# Fitting a minibinder to nicotinate-nucleotide adenylyltransferase

This site on a probable bacterial nicotinate-nucleotide adenylyltransferase mixes two kinds of chemistry. Leucines and valines form a greasy helical surface bordered by charges, while neighboring loops present aromatic rings and polar backbone. A binder must cover the first without stranding the polar groups of the second. The starting design was a 75-residue minibinder with three helices and a long loop after the first.

Target sequence: MAAPLLLYGGTFDPPHAAHGRLPQLAAKAIGASRVVWIPAAQNPLRTERSAPPSDRIAMLRALLAGNADAEIDQRELQRGGPSYFVDTLRSFRAEDAKTPLRFLIGADQALQFRRWHDWESILDLADPVIAPRPPHDRLALEVVLEQLDEGQSRPGWWRGSVLDLPLDDASATKLREALSDSDEAALEAGIPESVLSVIRDRGLYGRSNA

Starting binder: MSEETKEELEEVADRLEELGEEPEKLIAKFPSPNPDEDWDLSDEIYKLFDEQFEIVDNYSPEEREFLLRIIRRRR

The two are predicted to dock like this:
């Protein structure tokens, strides 16, 4: 019975403290042996352009610098065309036939999970870990998910997967707004100084050292 | 838990069932099959469930657990 590998995908644009902290809490809760951060390719459904991949990786490394065991996997950035999570899972399984795979998602992702590309195959390959979003705790999310299951295939796919962890209320939109205001606003919104230094050094989001 | 509270929670389950139909229709309008894999919450998706969450948030953890049992039983 091998300890699971925890996979955590995101655009990390910019990364913030919760991106570093929540996967570690989730890994502890599920007994995961490793945590892998997986920077996403550009989302083809959005009109906004992400920061370049090299900048997002630099920021993510800065966020994770205090964690010697952190792994960053760039396979989604290296694929051409749309990058679906089911393909990422297939590639991990092709490399390691046996290690159980878990993937960390937020409450909004869980509420729309049945719309993910090939979502049933995702569940054949891996089990979720779901983080609730403030102000709504684990039980509130579970009630809503239970009702959403009515008449659907694979009811209960999320059962036992919702964590009872401290809630985190960060969003990328609010973080970018804070960055346009000031360094102090960015720090209060959850962008660590290490990430802010990279943002300034690289002139991201309208910030610079000058 | 009183029988009055248990009866109230049955009515809450009825209300949640009614409310659940609209978010599914609205979510279906979002583009697919290229979902955002960023764990950061989509405020727009999350807000579709505001009324359900407001109702559920009015109840204690014990009452929410009982509500889960009601909903599961009705399947």
């Amino acid at each position: 019975m091998a300890a699971p590998l925890l996979l955590y995908g995101g655009t990390f644009d910019p990364p913030h403290a919760a991106h570093g902290r929540l996967p570690q809490l989730a890994a502890k809760a599920i007994g995961a042996s490793r945590v892998v951060w997986i920077p996403a390719a550009q989302n083809p459904l959005r009109t906004e352009r992400s920061a370049p991949p090299s900048d997002r990786i630099a920021m993510l490394r800065a966020l994770l610098a205090g964690n010697a065991d952190a792994e960053i996997d760039q396979r989604e950035l290296q694929r051409g065309g749309p990058s679906y999570f089911v393909d990422t899972l297939r590639s991990f399984r092709a490399e390691d036939a046996k290690t159980p795979l878990r993937f960390l998602i937020g409450a909004d992702q869980a509420l729309q999970f049945r719309r993910w590309h090939d979502w049933e195959s995702i569940l054949d390959l891996a089990d979720p870990v779901i983080a609730p979003r403030p102000p709504h705790d684990r039980l509130a999310l579970e009630v809503v998910l239970e009702q959403l299951d009515e008449g659907q295939s694979r009811p209960g796919w999320w059962r036992g997967s919702v964590l009872d962890l401290p809630l985190d209320d960060a969003s990328a939109t609010k973080l970018r707004e804070a960055l346009s205001d000031s360094d102090e606003a960015a720090l209060e919104a959850g962008i660590p100084e290490s990430v802010l230094s990279v943002i300034r050094d690289r002139g991201l989001y309208g910030r610079s050292n000058a | 838990m009183s029988e009055e509270t248990k009866e109230e929670l049955e009515e809450v389950a009825d209300r949640l069932e009614e409310l659940g139909e609209e978010p599914e229709k609205l979510i279906a309008k979002f583009p697919s099959p290229n979902p955002d894999e960023d764990w950061d919450l989509s405020d727009e998706i999350y807000k579709l469930f505001d009324e359900q969450f407001e109702i559920v948030d009015n109840y204690s953890p014990e009452e929410r657990e009982f509500l889960l049992r009601i909903i599961r039983r009705r399947r």

All structures and substitution effects described here were computed, not measured.

## The helical face

The first mutant was L16F/F53Y/V56G. Binder Leu16 grazed target Val143 and Gln147, Phe53 lay against target His136, Ala140, Leu141 and Val144, and Val56 covered target Ala140 and Val143. The resulting complex was predicted to be far looser than the starting one, which was retained. No reliable binding arrangement emerged. A hydroxyl in a greasy site or a helix-weakening glycine could be responsible, but the substitutions were not separated.

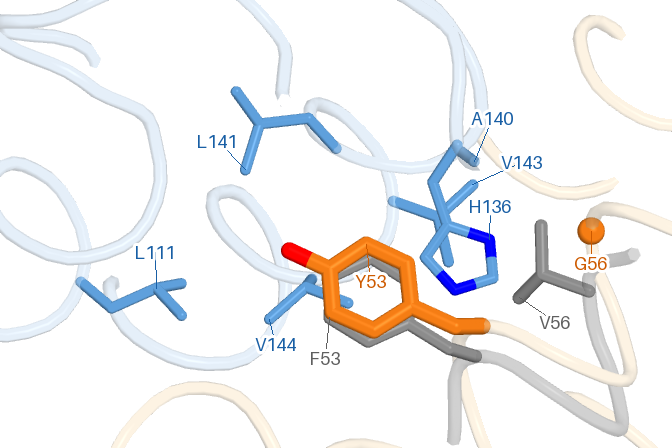
F53Y and V56G near target His136, Ala140, Leu141, Val143 and Val144, with old side chains gray, new ones orange and target residues blue. In every panel, a dashed line is a polar contact in that particular model; the text goes by what most predictions agree on, which may be fewer bonds.

## The long loop and the third helix

In N34F/E37I/R72F, binder Asn34 had rested on target Tyr84, Glu37 had brushed target Ser83, and Arg72 had formed a salt bridge with target Glu146. With these substitutions, the binder was expected to bind as before, so they were left behind. The binder shifted, and Phe34 and Ile37 made only glancing contacts. Phe72 lay against target Glu146 and Arg159, perhaps offsetting the lost salt bridge by removing repulsion from Arg159.

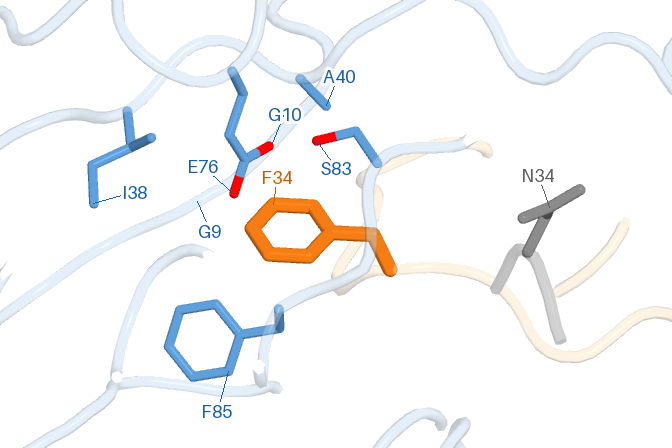
N34F near target Ala40, Ser83 and Phe85, with the old binder laid onto the new pose.

F30E/N34F/P35W replaced binder Phe30, whose backbone hydrogen-bonded to target Arg115, along with Asn34 and Pro35, which touched target Tyr84 and Trp116 respectively. This form was predicted to perform on a par with the starting design and was not kept. Glu30 preserved the backbone bond, while Trp35 reached target Gly9, Gly10, Ala40, Phe85 and Trp116 and hydrogen-bonded to Glu76. However, the binder moved and lost two polar links to target Arg133, possibly cancelling the gain.

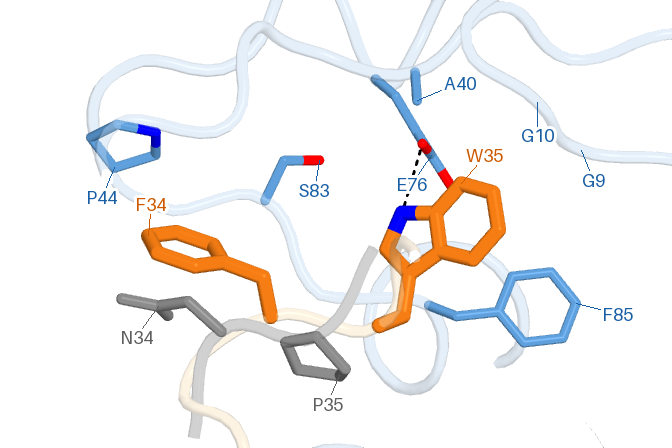
P35W and N34F among target Gly9, Gly10, Ala40, Glu76 and Phe85.

A13V/D36P/I71M changed binder Ala13, which had no stable target contact, Asp36, which skimmed target Asn43, and Ile71, which leaned on target Glu146. The complex was predicted to be tighter, and this became the best design so far. Pro36 settled against target Phe85 and Trp116, Met71 spanned target Val143, Glu146 and Gln147, and Val13 stayed out of contact. Proline suits aromatic faces and methionine adapts to uneven surfaces, so either or both may have helped.

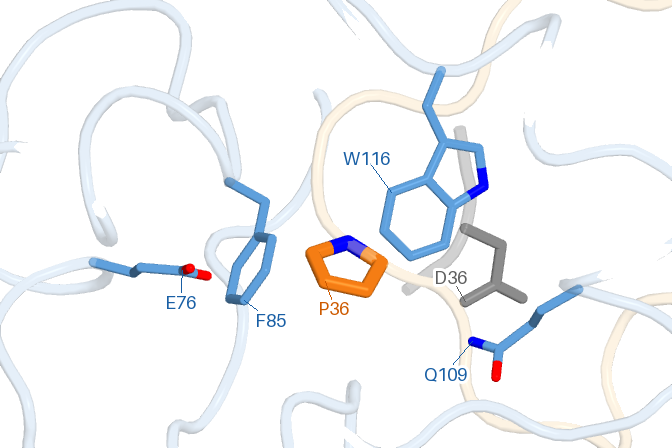
D36P beside target Phe85 and Trp116, with the old binder laid onto the new pose.

## Around target Leu148 and Arg115

Before E24R/S32E, binder Glu24 lay on target Leu148, and Ser32 hydrogen-bonded to the backbone of target Arg115. Once these substitutions were adopted, the modelled binder held the target more tightly, and both were carried forward. Arg24 kept the Leu148 contact and added a hydrogen bond to the backbone of target Gln147, whereas Glu32 only grazed target Arg115 and His117. Arginine's long, positive side chain plausibly suits this acidic neighborhood, though it was not tested alone.

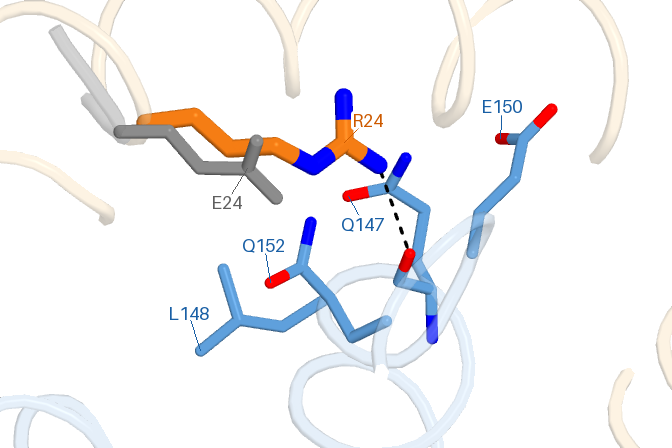
E24R near target Gln147, Leu148, Glu150 and Gln152.

P33E/E37D altered binder Pro33, which nestled against target Gln112, Arg115 and Trp116, and Glu37, now salt-bridged to target Arg46. Its predicted performance matched the best design so far, which stayed in place. Glu33 gained a salt bridge to target Arg115 and backbone bonds to Arg115 and His117, but binder Ile27 and Phe30 lost their bonds to Arg115, and the shorter Asp37 lost its salt bridge. The polar contacts seem to have been merely traded.

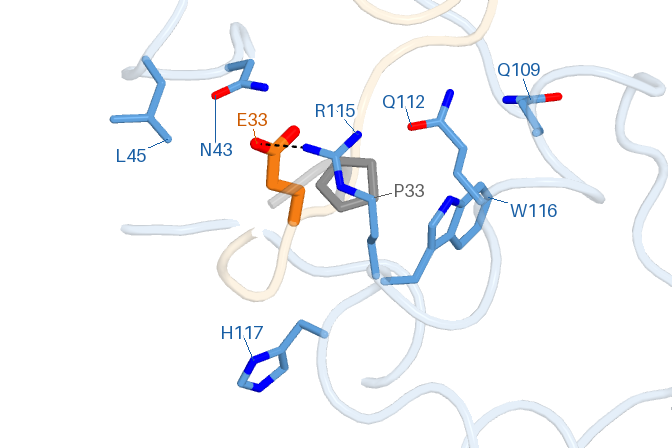
P33E near target Gln112, Arg115, Trp116 and His117.

In R24N/D40Q/I45N, binder Arg24 had engaged target Gln147 and Leu148, Asp40 had lacked a consistent partner, and Ile45 had touched target Gln112. The computed complex was looser than that of the best design so far, and the mutant was dropped. Gln40 hydrogen-bonded to the backbone of target Gly9, and Asn45 still met Gln112. Asn24 retained Leu148 but lost the Gln147 bond, and three binder backbone bonds to target Arg115 disappeared while one formed. These losses may have outweighed the additions.

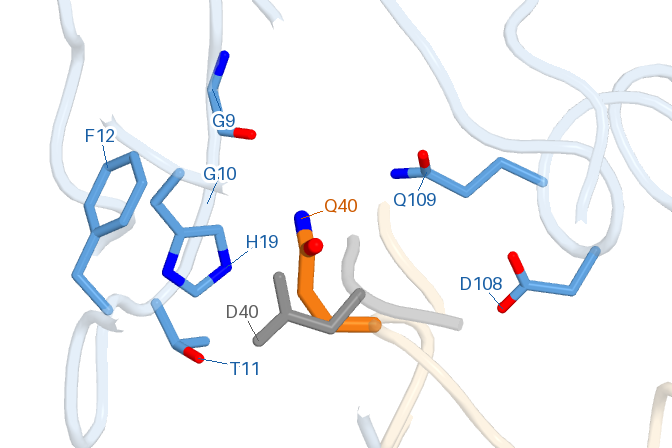
D40Q near target Gly9, Gly10, Thr11 and Gln109.

## The second helix and its flanks

P36A/Y46W/V56F replaced binder Pro36, then touching target Ala40, Val56, over target Ala140 and Val143, and Tyr46. That tyrosine contacted target Ala107, Asp108, Leu111, Arg133 and His136 and hydrogen-bonded to the Arg133 backbone. With these changes, the binder was predicted to bind far more loosely, and none was kept. The binder shifted, and Trp46 lost target Leu111 and Arg133 while hydrogen-bonding to Asp108. Phe56 additionally reached target Leu139, and Ala36 made a backbone bond to target Thr11. Two enlarged side chains on one helix may have disturbed its seating.

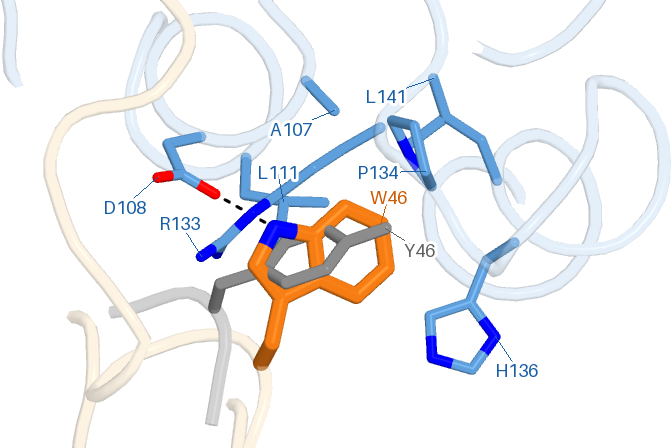
Y46W among target Ala107, Asp108, Leu111, Arg133 and His136.

P35G/R64K changed binder Pro35, by then against target Asn43, and Arg64, which salt-bridged to target Asp137 and touched Leu139. This form was predicted to outperform the best design so far and replaced it. Lys64 kept both interactions and added target Ala140. Gly35 itself made little contact, but binder Pro33 and Asn34 gained backbone bonds to target His117 and Phe85 respectively. Glycine's flexibility may have let the loop settle, although lysine could share the credit.

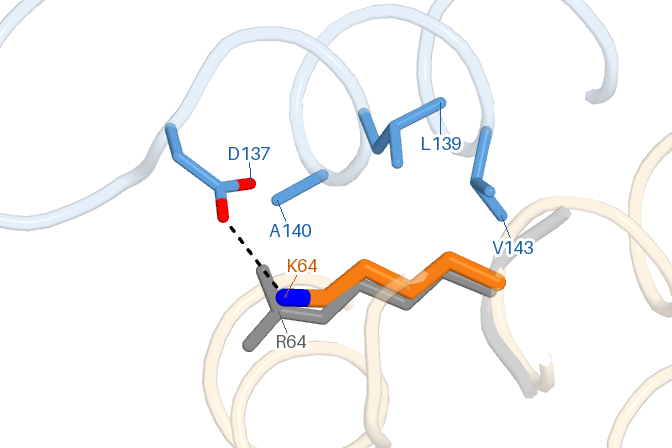
R64K beside target Asp137, Leu139 and Ala140.

In F30L/W39F/R72H, binder Phe30 had made its backbone bond to target Arg115, Trp39 had skimmed target Asp108 and Gln109, and Arg72 had sat between target Glu146 and Arg159. The complex was predicted to be about as tight as before, and the mutant was set aside. Leu30 rested on target Arg115, Phe39 met target Gly10, and His72 hydrogen-bonded to target Arg159. These contacts perhaps compensated for losing the Glu146 salt bridge and several backbone bonds from the loop.

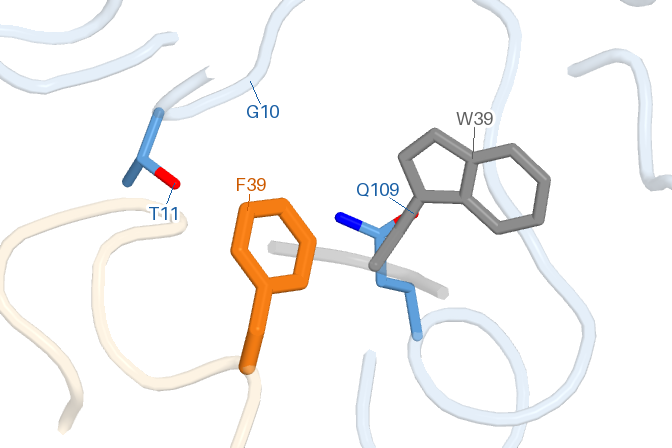
W39F near target Gly10, Thr11 and Gln109, with the old binder laid onto the new pose.

P33N/F49P replaced binder Pro33, which engaged target Arg115, Trp116 and His117, and Phe49, which covered target Leu111, Val144 and Leu148. Predicted binding became far looser, so the best design so far stood. The binder moved, and neither new residue held a lasting contact. Pro49 is the likelier cause, since it removes a large hydrophobic ring and interrupts helical hydrogen bonding. Position 33 had also tolerated glutamate earlier, though asparagine may behave differently.

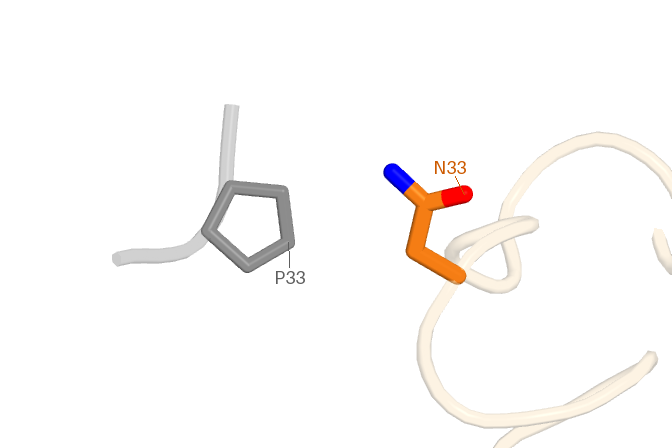
P33N, with the old binder laid onto the new pose and no target residue close enough to draw.

## The rim and its hydrophobic neighbors

I27V/E37Q/V56I altered binder Ile27, which touched and hydrogen-bonded to target Arg115, Glu37, with only faint contacts, and Val56, over target Ala140 and Val143. This form was expected to perform about as well as the best design so far and was not adopted. Val27 met target Gln112 and Arg115 without the hydrogen bond, Gln37 stayed peripheral, and Ile56 kept valine's partners. Such conservative changes apparently preserved the fit.

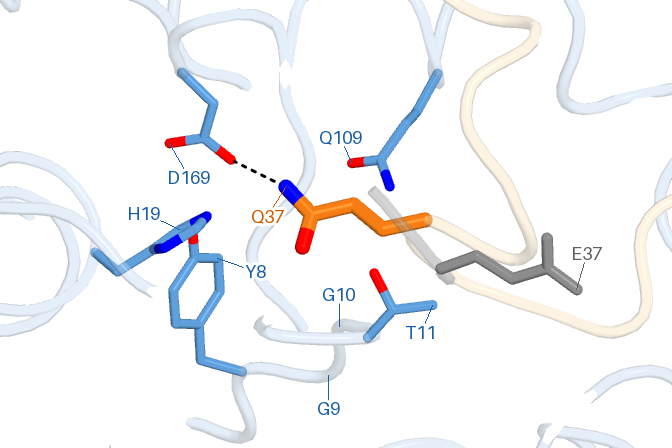
E37Q near target Gly10, Thr11 and Gln109.

In P36D/W39G/Y46E, binder Pro36 had engaged target Gly9, Gly10, Phe85 and Trp116, Trp39 had made slight contact, and Tyr46 had reached target Asp108, Leu111, Arg133 and His136. The modelled complex was about as tight as before, and the substitutions were not retained. In a shifted arrangement, Asp36 salt-bridged to target Arg46, Gly39 had no regular partner, and Glu46 sat against the like-charged target Asp108. The contacts do not explain this tolerance, but it suggests that neither Pro36 nor Tyr46 was indispensable.

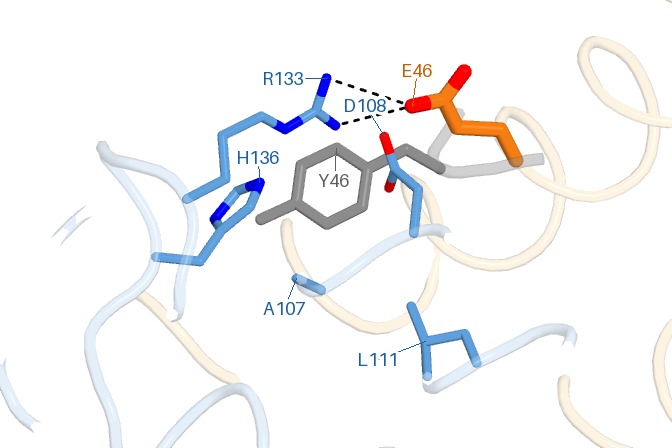
Y46E near target Asp108, Leu111, Arg133 and His136.

E17H/W39T changed binder Glu17, which touched target Gln147 close to the like-charged Glu150, and Trp39, at the edge of target Asp108 and Gln109. The binder was predicted to bind much as before, and neither change was kept. His17 hydrogen-bonded to target Glu150, and Thr39 to target Arg46. Bonds at the rim compete with water, which may explain the lack of benefit.

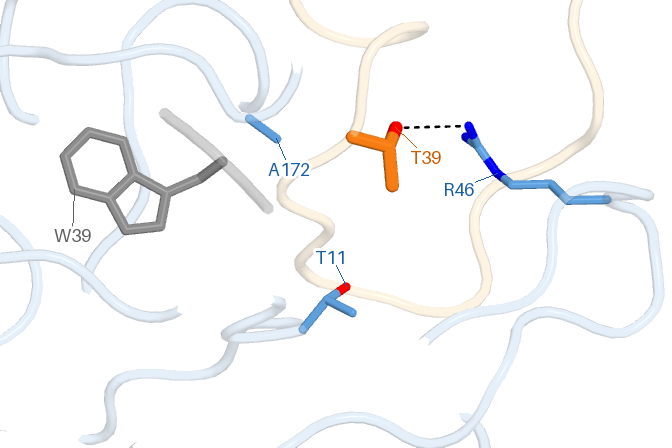
W39T near target Thr11, Arg46 and Ala172, with the old binder laid onto the new pose.

E32K/D57E replaced binder Glu32, against target His117, and Asp57, hydrogen-bonded to target His136. Its computed performance was level with the best design so far, which remained unchanged. Lys32 only brushed target Asn43 and Arg115, while Glu57 kept the His136 bond but approached the negative target Asp137. Charge at position 32 seemed to matter little.

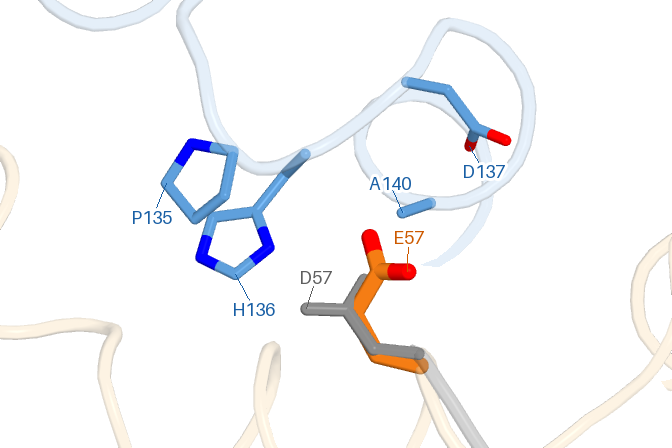
D57E beside target His136 and Asp137.

## What this target asks of a binder

The best design overall combined A13V/E24R/S32E/P35G/D36P/R64K/I71M. It had a confidently modelled interface and was predicted to bind far better than the start.

Final binder: MSEETKEELEEVVDRLEELGEEPRKLIAKFPEPNGPEDWDLSDEIYKLFDEQFEIVDNYSPEEKEFLLRIMRRRR

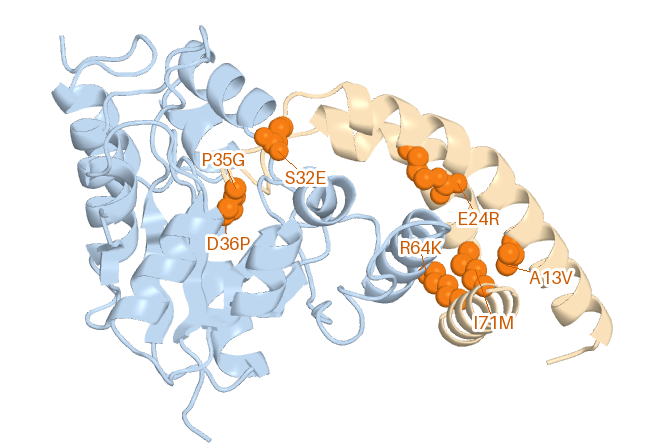
The whole final complex, with the target pale blue, the binder pale orange and side chains that differ from the start shown as orange spheres.

Because substitutions came in groups, lessons about single positions remain inferences. The predictions favor an intact second helix, with binder Phe49 and Phe53 covering the hydrophobic surface around target Leu111 and Val144, and valine or isoleucine at 56. Binder Tyr46 made many contacts but appeared replaceable. Along the edges, the predictions favor arginine at binder position 24 reaching target Gln147, lysine at 64 pairing with target Asp137, and methionine at 71 over target Val143. In the binder loop, they favor Gly35 and Pro36 near target Phe85 and Trp116, with backbone bonds to target Arg115, His117 and Phe85.

The changes to avoid are those found in mutants with weaker predicted binding, especially proline at binder position 49, tyrosine at 53, glycine or phenylalanine at 56, tryptophan at 46 and asparagine at 24. Binder positions 37, 39 and 72 accepted varied side chains without predicted gain.